Student: The target is an Asp23/Gls24 family envelope stress response protein from a Tissierellia bacterium, possibly just one domain of it. The binder is a nanobody, numbered sequentially along its chain.

Target: MSIELNNKYGSIVISPEIIAEVAMKATTQCYGVIGLTAKPAKSFAGLLKPIKGVGVIDSPDGITLDLYVIIQYGVNMVAVAENIMDSVRFQIEHQLSLPVRDVNVHIEQVRVSQ

Starting nanobody: EVQLVESGGGLVQAGGSLRLSCAASGFLNEDSATTWYRQAPGKEREWVAAIWYNGLSRYADSVKGRFTISRDNSKNTVYLQMNSLKPEDTAVYYCNVRQRVGRHTAAEYWGQGTQVTVSS

Modelled complex:
């Protein structure tokens, strides 16, 4: 299932796999993030399937991203989540020009190290 | 605070056209998105078309090719041009604006709606 954006020249079609990959890379590059879990997103009747811990939900005012993360033990988890939200939104908007409605971070596991 | 006023609804024969307007009073920033929704009696509200400040737009499959959304930033107004209207397009059409107003905060505004009736 693809996301279609239109401009005066025609349409831009972006696959949810690309969106999820950009979001995944931005997330894993944040300090304190060990990785993403493979749990599927379930929050809405979205048009898109989860990809390795990234749920992509299409909405008319932008996409919603659900990130299911594994955090390093001993970090400030809320601060890490906020940094993930900022980084993911920036990379999606900067690389894809795709409006982002919400970025939701679900802290699923805490690990000592990996 | 932003207030939205819809206009341009009315009664039209099938195959006809109408142009809806959504005029915003107040400040809309570069993170704003304007979405038209519609709701027929006994049905759930559904989105129809959306346009972002940067000019990118999206359409529901049911209206693609027939409806065109556009914006005029100088008048702070978004238009929905509805062509080839069908009886199933009969609904109250609502304008919605959502914009980011903080790091993780968005504000949302709704108009009161305008009736569109398409007769066969």
């Amino acid at each position: 299932m693809s996301i279609e954006l239109n401009n005066k020249y025609g349409s831009i079609v972006i696959s949810p796999e690309i969106i999820a990959e950009v979001a995944m890379k931005a997330t894993t590059q944040c300090y304190g993030v060990i990785g993403l879990t493979a749990k599927p997103a379930k929050s809405f009747a979205g048009l898109l399937k989860p990809i390795k811990g990234v749920g992509v939900i299409d909405s008319p005012d932008g996409i919603t991203l659900d990130l299911y993360v594994i955090i390093q033990y001993g970090v400030n988890m809320v601060a890490v989540a906020e940094n993930i939200m900022d980084s993911v939104r920036f990379q999606i908007e900067h690389q894809l020009s795709l409006p982002v409605r919400d970025v939701n971070v679900h802290i699923e596991q805490v690990r000592v190290s990996q | 605070e932003v207030q939205l006023v819809e206009s341009g609804g009315g009664l039209v024969q099938a195959g006809g056209s109408l142009r809806l307007s959504c005029a915003a009073s107040g400040f809309l920033n570069e993170d704003s998105a304007t979405t038209w929704y519609r709701q027929a009696p006994g049905k759930e509200r559904e989105w129809v078309a959306a346009i972002w400040y940067n000019g990118l737009s999206r359409y529901a499959d049911s209206v693609k090719g027939r409806f065109t959304i556009s914006r005029d930033n100088s008048k702070n107004t978004v238009y929905l041009q509805m062509n080839s209207l069908k009886p199933e397009d009969t609904a109250v059409y609502y304008c919605n604006v959502r914009q980011r107003v903080g790091r993780h905060t968005a504000a949302e505004y709704w108009g009161q709606g305008t009736q569109v009736t398409v007769s066969s």

Where do they meet?

Tutor: The target's site includes a strand carrying Glu4, Leu5 and Asn6, a stretch from Asp58 to Asp61, a helix bearing Asp86 and Arg89, and the segment from Pro99 to Asp102. All the structures and outcomes here are computed predictions about the interface, not measurements.

Student: Each variant is compared with the best design so far, the reference. What does T35V do? The binder's Thr35, in CDR1, rests against target Pro60.

Tutor: It ranks higher and becomes the reference. Valine touches both Pro60 and Asp61 of the target. Swapping a hydroxyl for a methyl preserves the shape and probably suits the nonpolar proline ring.

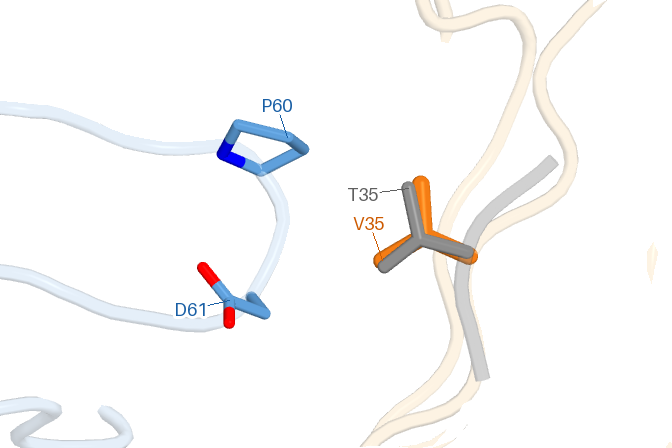
T35V beside target Pro60 and Asp61, with the old side chain gray, the new one orange and target residues blue. Throughout, dashed lines are the polar contacts of just the one model drawn; the discussion ignores those that don't recur across predictions.

Student: And R58N? The binder's Arg58, in CDR2, forms a salt bridge with target Asp58, lies against Leu5 and hydrogen-bonds to the backbone of Glu4 and Ser59.

Tutor: It is far less likely to bind, by the model, and no reliable pose emerges. Asparagine presumably lacks the reach and charge to tie those target residues together.

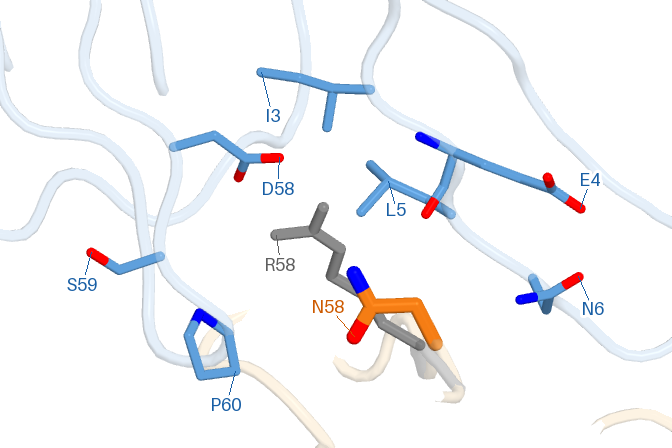
R58N overlaid on the reference pose, near target Glu4, Leu5, Asp58 and Ser59.

Student: What about V35Y, where valine touches target Pro60 and Asp61?

Tutor: That ranks far lower, with no dependable placement of the nanobody. The space beside the target's loop may be too tight for a ring.

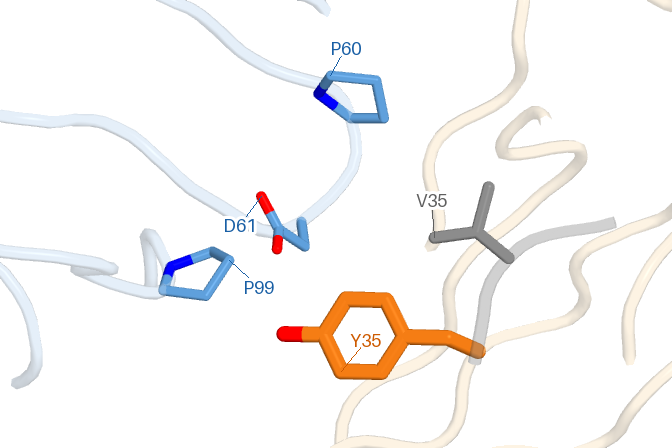
V35Y with target Pro60, Asp61 and Pro99.

Student: L56F changes a CDR2 leucine that contacts target Leu5 and Ser97.

Tutor: The ranking is essentially unchanged, so leucine stays. Phenylalanine keeps those contacts and adds target Asn7 and Ile12, while the binder's Arg58 loses its hydrogen bond to target Glu4. The gains may simply offset the loss.

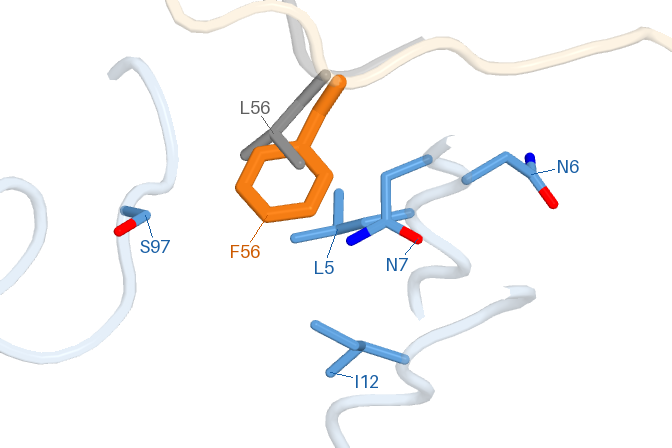
L56F among target Leu5, Asn7, Ile12 and Ser97.

Student: How does V35H/Y59H fare? Val35 meets target Pro60 and Asp61, and the binder's Tyr59 leans on target Asn6.

Tutor: It underperforms badly in silico. His35 touches only Asp61, and His59 just grazes Asn6. The binder's Ala33 and Ala50 lose their contacts with the target's loop, and Arg58 its bond to target Ser59. A ring at 35 may crowd the loop, though the mutations can't be judged separately.

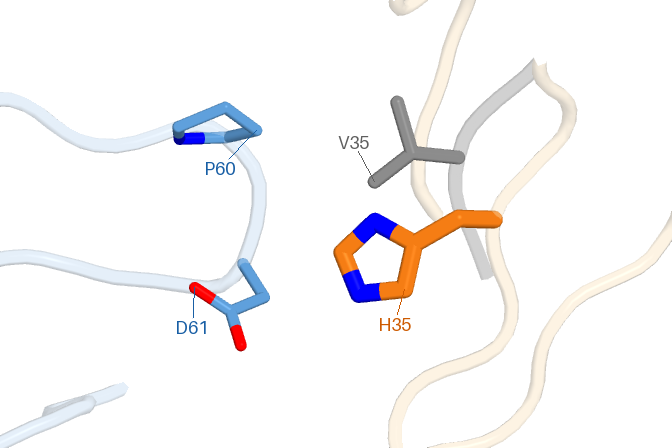
V35H beside target Pro60 and Asp61.

Student: And Y59E alone, replacing that tyrosine against target Asn6?

Tutor: It ranks about level and isn't kept. Glutamate hydrogen-bonds to Asn6, but the binder's Ser57 loses a hydrogen bond to that residue, and Arg58 its bond to target Glu4. The aromatic ring at 59 seems dispensable.

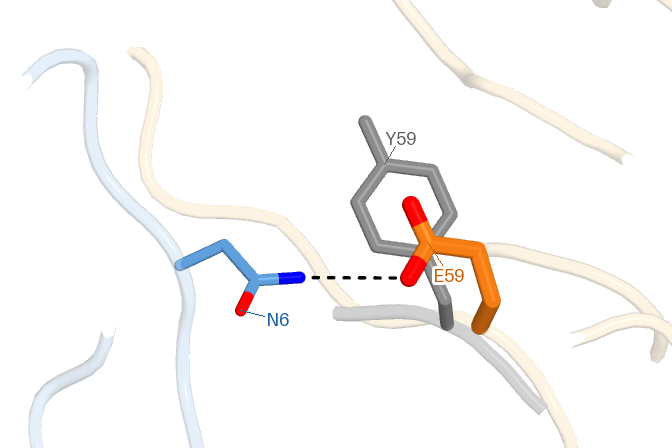
Y59E next to target Asn6.

Student: What of N54Y/S57D? In CDR2, Asn54 brushes target Ser97, and Ser57 hydrogen-bonds with target Asn6, including backbone to backbone.

Tutor: The pair is predicted to weaken binding. Tyr54 finds no lasting partner, and the binder's Leu56 leaves target Leu5. Asp57 keeps the hydrogen bonds and also presses against Asn6. Either mutation could be responsible.

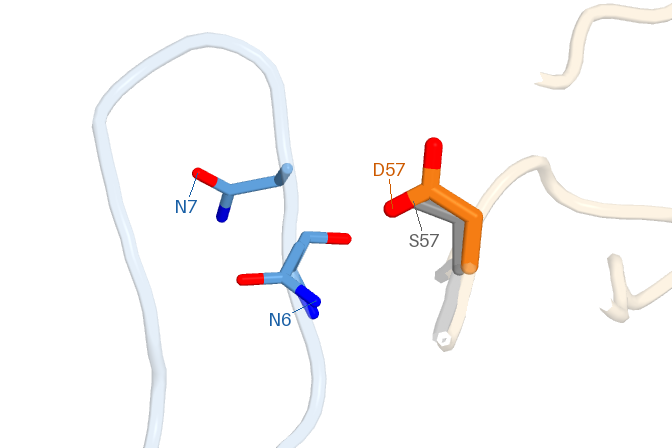
S57D with target Asn6 and Asn7.

Student: A33V alters a CDR1 alanine that touches target Asp61.

Tutor: This variant outperforms the reference in silico and replaces it. Valine still touches Asp61, perhaps filling the space more snugly. Elsewhere, the binder's Leu56 trades target Ser97 for Asn7 and Pro99, and Arg103 gains a hydrogen bond to target Asn83. Ala50 eases off target Pro60 and Arg58 loses its bond to target Glu4, so no single contact explains the gain.

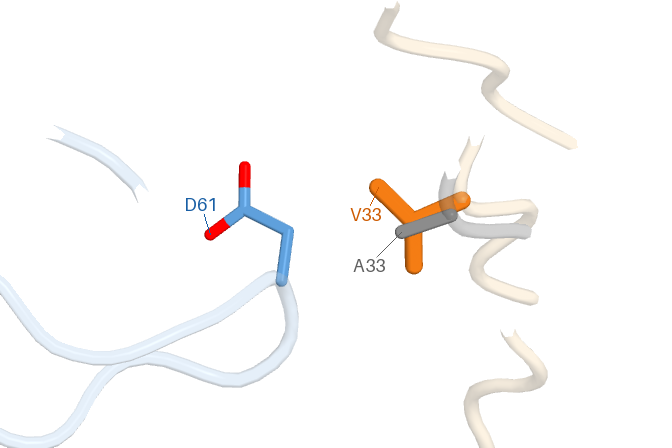
A33V against target Asp61.

Student: What happens with R58S? The arginine now contacts target Leu5 and Pro60, pairs with Asp58 and hydrogen-bonds to the Ser59 backbone.

Tutor: The variant ranks far lower and has no trustworthy pose. Like asparagine, serine is short and neutral, so hydrogen-bonding ability alone seems insufficient.

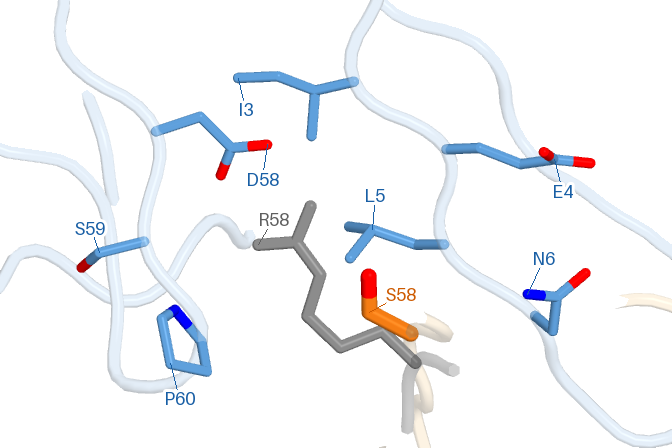
R58S near target Leu5, Asp58, Ser59 and Pro60.

Student: And R100Y? The binder's Arg100, in CDR3, lies against target Arg89, putting like charges together.

Tutor: It is less likely to bind, by the model. Tyrosine keeps the Arg89 contact and hydrogen-bonds to the backbone of target Val100 and Arg101. The binder's Arg103 and His104 gain contacts with the helix too, while Leu56 loses target Asn7. These contacts don't readily explain the drop, but removing an apparent repulsion evidently needn't help.

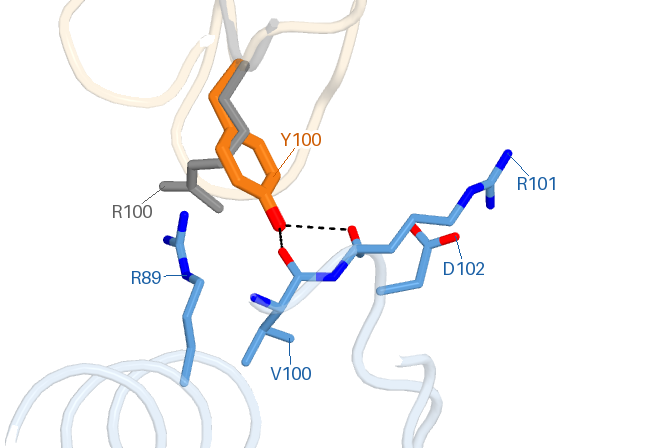
R100Y with target Arg89, Val100 and Arg101.

Student: Consider A50F/R58Y. The binder's Ala50 only skims target Pro60, while Arg58 engages target Leu5, Asp58, Ser59 and Pro60.

Tutor: That is predicted to weaken binding greatly, and the nanobody can't be placed with confidence. Losing the arginine might be enough, so the effect of Phe50 is unknown.

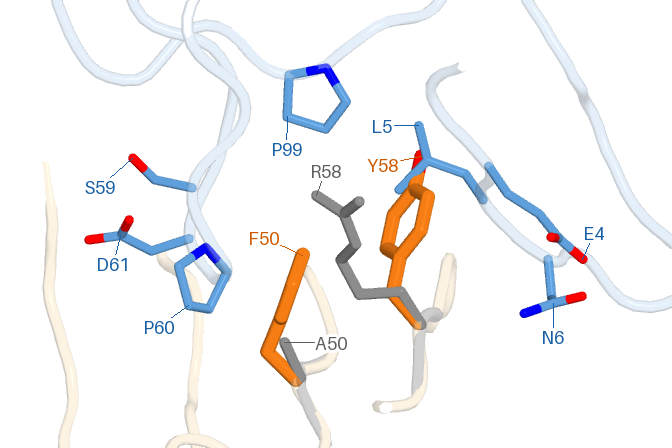
A50F/R58Y overlaid on the reference pose, near target Leu5, Ser59, Pro60 and Asp61.

Student: What about L56G? That leucine currently touches target Asn7 and Pro99.

Tutor: It ranks lower. Glycine makes only faint contact with target Leu5 and Asn6, and the binder's Trp52 shifts from target Asp61 to Leu98. Since phenylalanine is tolerated, this position probably needs some hydrophobic bulk, though glycine may also loosen the loop.

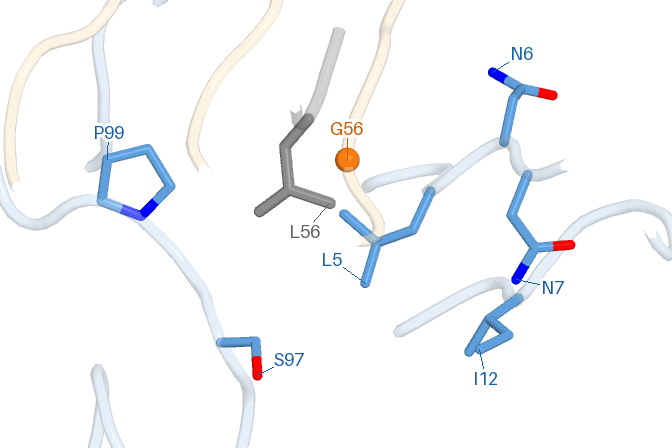
L56G near target Leu5, Asn6, Asn7 and Pro99.

Student: And S57Y/Y59N? The binder's Ser57 hydrogen-bonds with target Asn6, which Tyr59 now hardly reaches.

Tutor: This pair is predicted to strengthen binding and becomes the reference. Tyr57 keeps the hydrogen bonds and lies against target Asn6 and Asn7, while Asn59 has no stable contact. The binder's Arg58 regains its bond to the target's Glu4 backbone, and Lys64 loses its salt bridge to Glu4. The ring's added surface is a plausible cause, but neither mutation is tested alone.

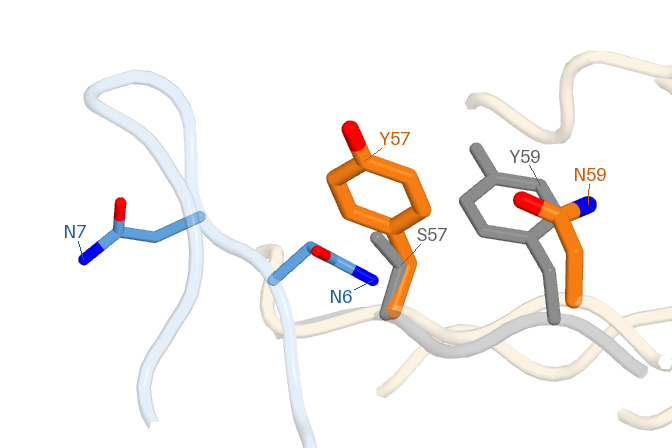
S57Y/Y59N beside target Asn6 and Asn7.

Student: How does V35F do? Here the valine's contact is target Asp61.

Tutor: It falls far below the reference in the ranking. Phenylalanine still touches Asp61, but the binder's Val33 loses that residue, Arg58 loses target Pro60, and Arg98 comes away from target Arg101. Every ring tried at 35 fares poorly, polar or not, which suggests that size is the problem.

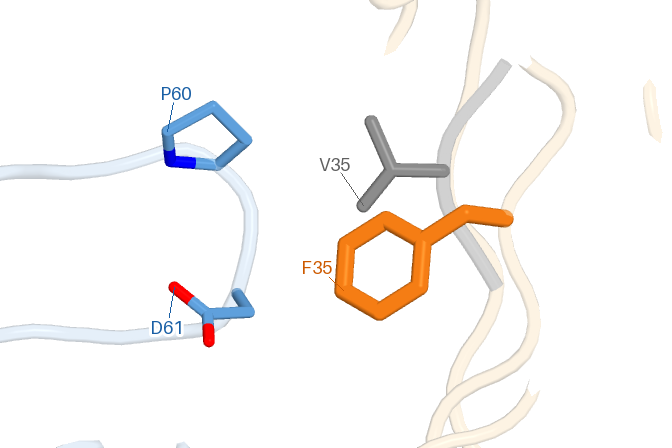
V35F with target Pro60 and Asp61.

Student: R98F changes a CDR3 arginine that sits against target Arg101, a like charge, and forms a salt bridge with target Asp102.

Tutor: It underperforms in silico. Phenylalanine keeps the Arg101 contact but cannot pair with Asp102. The salt bridge is apparently worth more than relief from the neighboring positive charge.

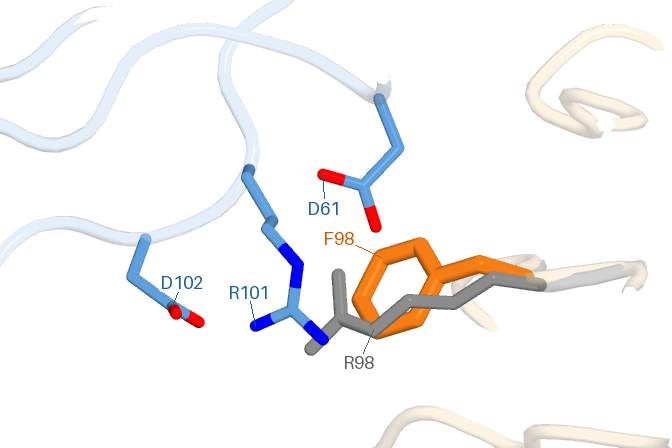
R98F near target Asp61, Arg101 and Asp102.

Student: What about V33F/R58I? The binder's Val33 touches target Asp61, and Arg58 contacts target Glu4, Leu5, Asp58, Ser59 and Pro60.

Tutor: By the model, it is much less likely to bind, and its pose is uncertain. Isoleucine can supply neither the salt bridge nor the side-chain hydrogen bonds. Phe33 may add crowding, but that can't be separated out.

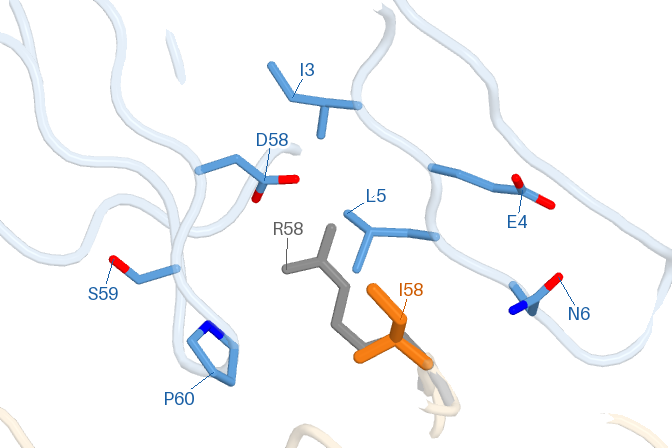
R58I overlaid on the reference pose, near target Glu4, Leu5, Asp58 and Pro60.

Student: And R58F by itself, replacing the arginine that links target Asp58 to the Glu4 and Ser59 backbone?

Tutor: It ranks far lower, without a credible pose. A ring could in principle cover target Leu5 and Pro60, so bulk seems no substitute for a long side chain with a charged, hydrogen-bonding tip.

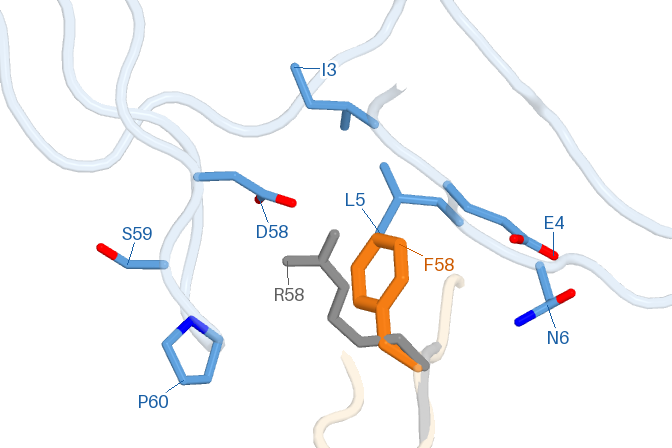
R58F overlaid on the reference pose, near target Leu5, Asp58, Ser59 and Pro60.

Student: What does A50Y do? That CDR2 alanine is scarcely in contact with target Pro60.

Tutor: It is predicted to weaken binding sharply, and the pose moves. Tyrosine meets target Leu5 and Pro99, the binder's Trp52 slides from target Leu5 to Ser97, and Val33 and Val35 both lose target Asp61. The ring seems to make room for itself by displacing the nanobody.

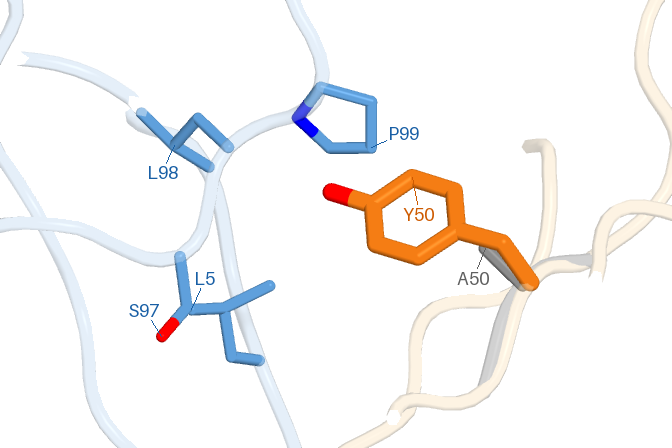
A50Y with the old binder overlaid on the new pose, near target Leu5, Ser97, Leu98 and Pro99.

Student: Which design comes out best overall?

Tutor: The one carrying A33V/T35V/S57Y/Y59N. It ranks far higher than the start and has a confidently predicted interface, though whether it really binds is unknown.

Final nanobody: EVQLVESGGGLVQAGGSLRLSCAASGFLNEDSVTVWYRQAPGKEREWVAAIWYNGLYRNADSVKGRFTISRDNSKNTVYLQMNSLKPEDTAVYYCNVRQRVGRHTAAEYWGQGTQVTVSS

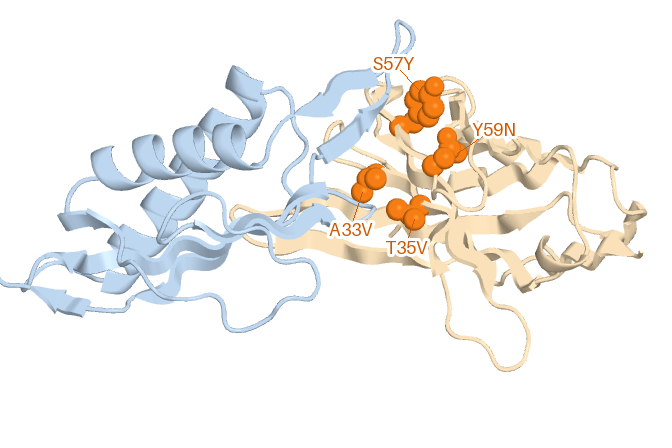
The final complex, with the target pale blue, the binder pale orange and side chains that differ from the start as orange spheres.

Student: So what does this target want from a binder?

Tutor: Above all, the predictions favor arginine at binder position 58, pairing with target Asp58 and hydrogen-bonding to the nearby backbone. Around the target's Pro60 and Asp61 they favor compact side chains: valine at 33 and 35, and alanine at 50. The binder's Trp47 and Trp52 also cover this loop, though neither is varied.

Along the target's Asn6 and Asn7, they favor backbone pairing from position 57, with tyrosine there accompanied by asparagine at 59. Position 56 suits leucine or phenylalanine, while 59 seems tolerant.

In CDR3, they favor keeping Arg98 for target Asp102, and Arg100, which in the final design reaches target Glu93. The binder's Arg103, never mutated, pairs with target Glu82 and Asp86.

Avoid replacing Arg58, putting rings at 35 or 50, stripping 56 to glycine, or trading Arg98 or Arg100 for an aromatic merely because a like charge sits nearby.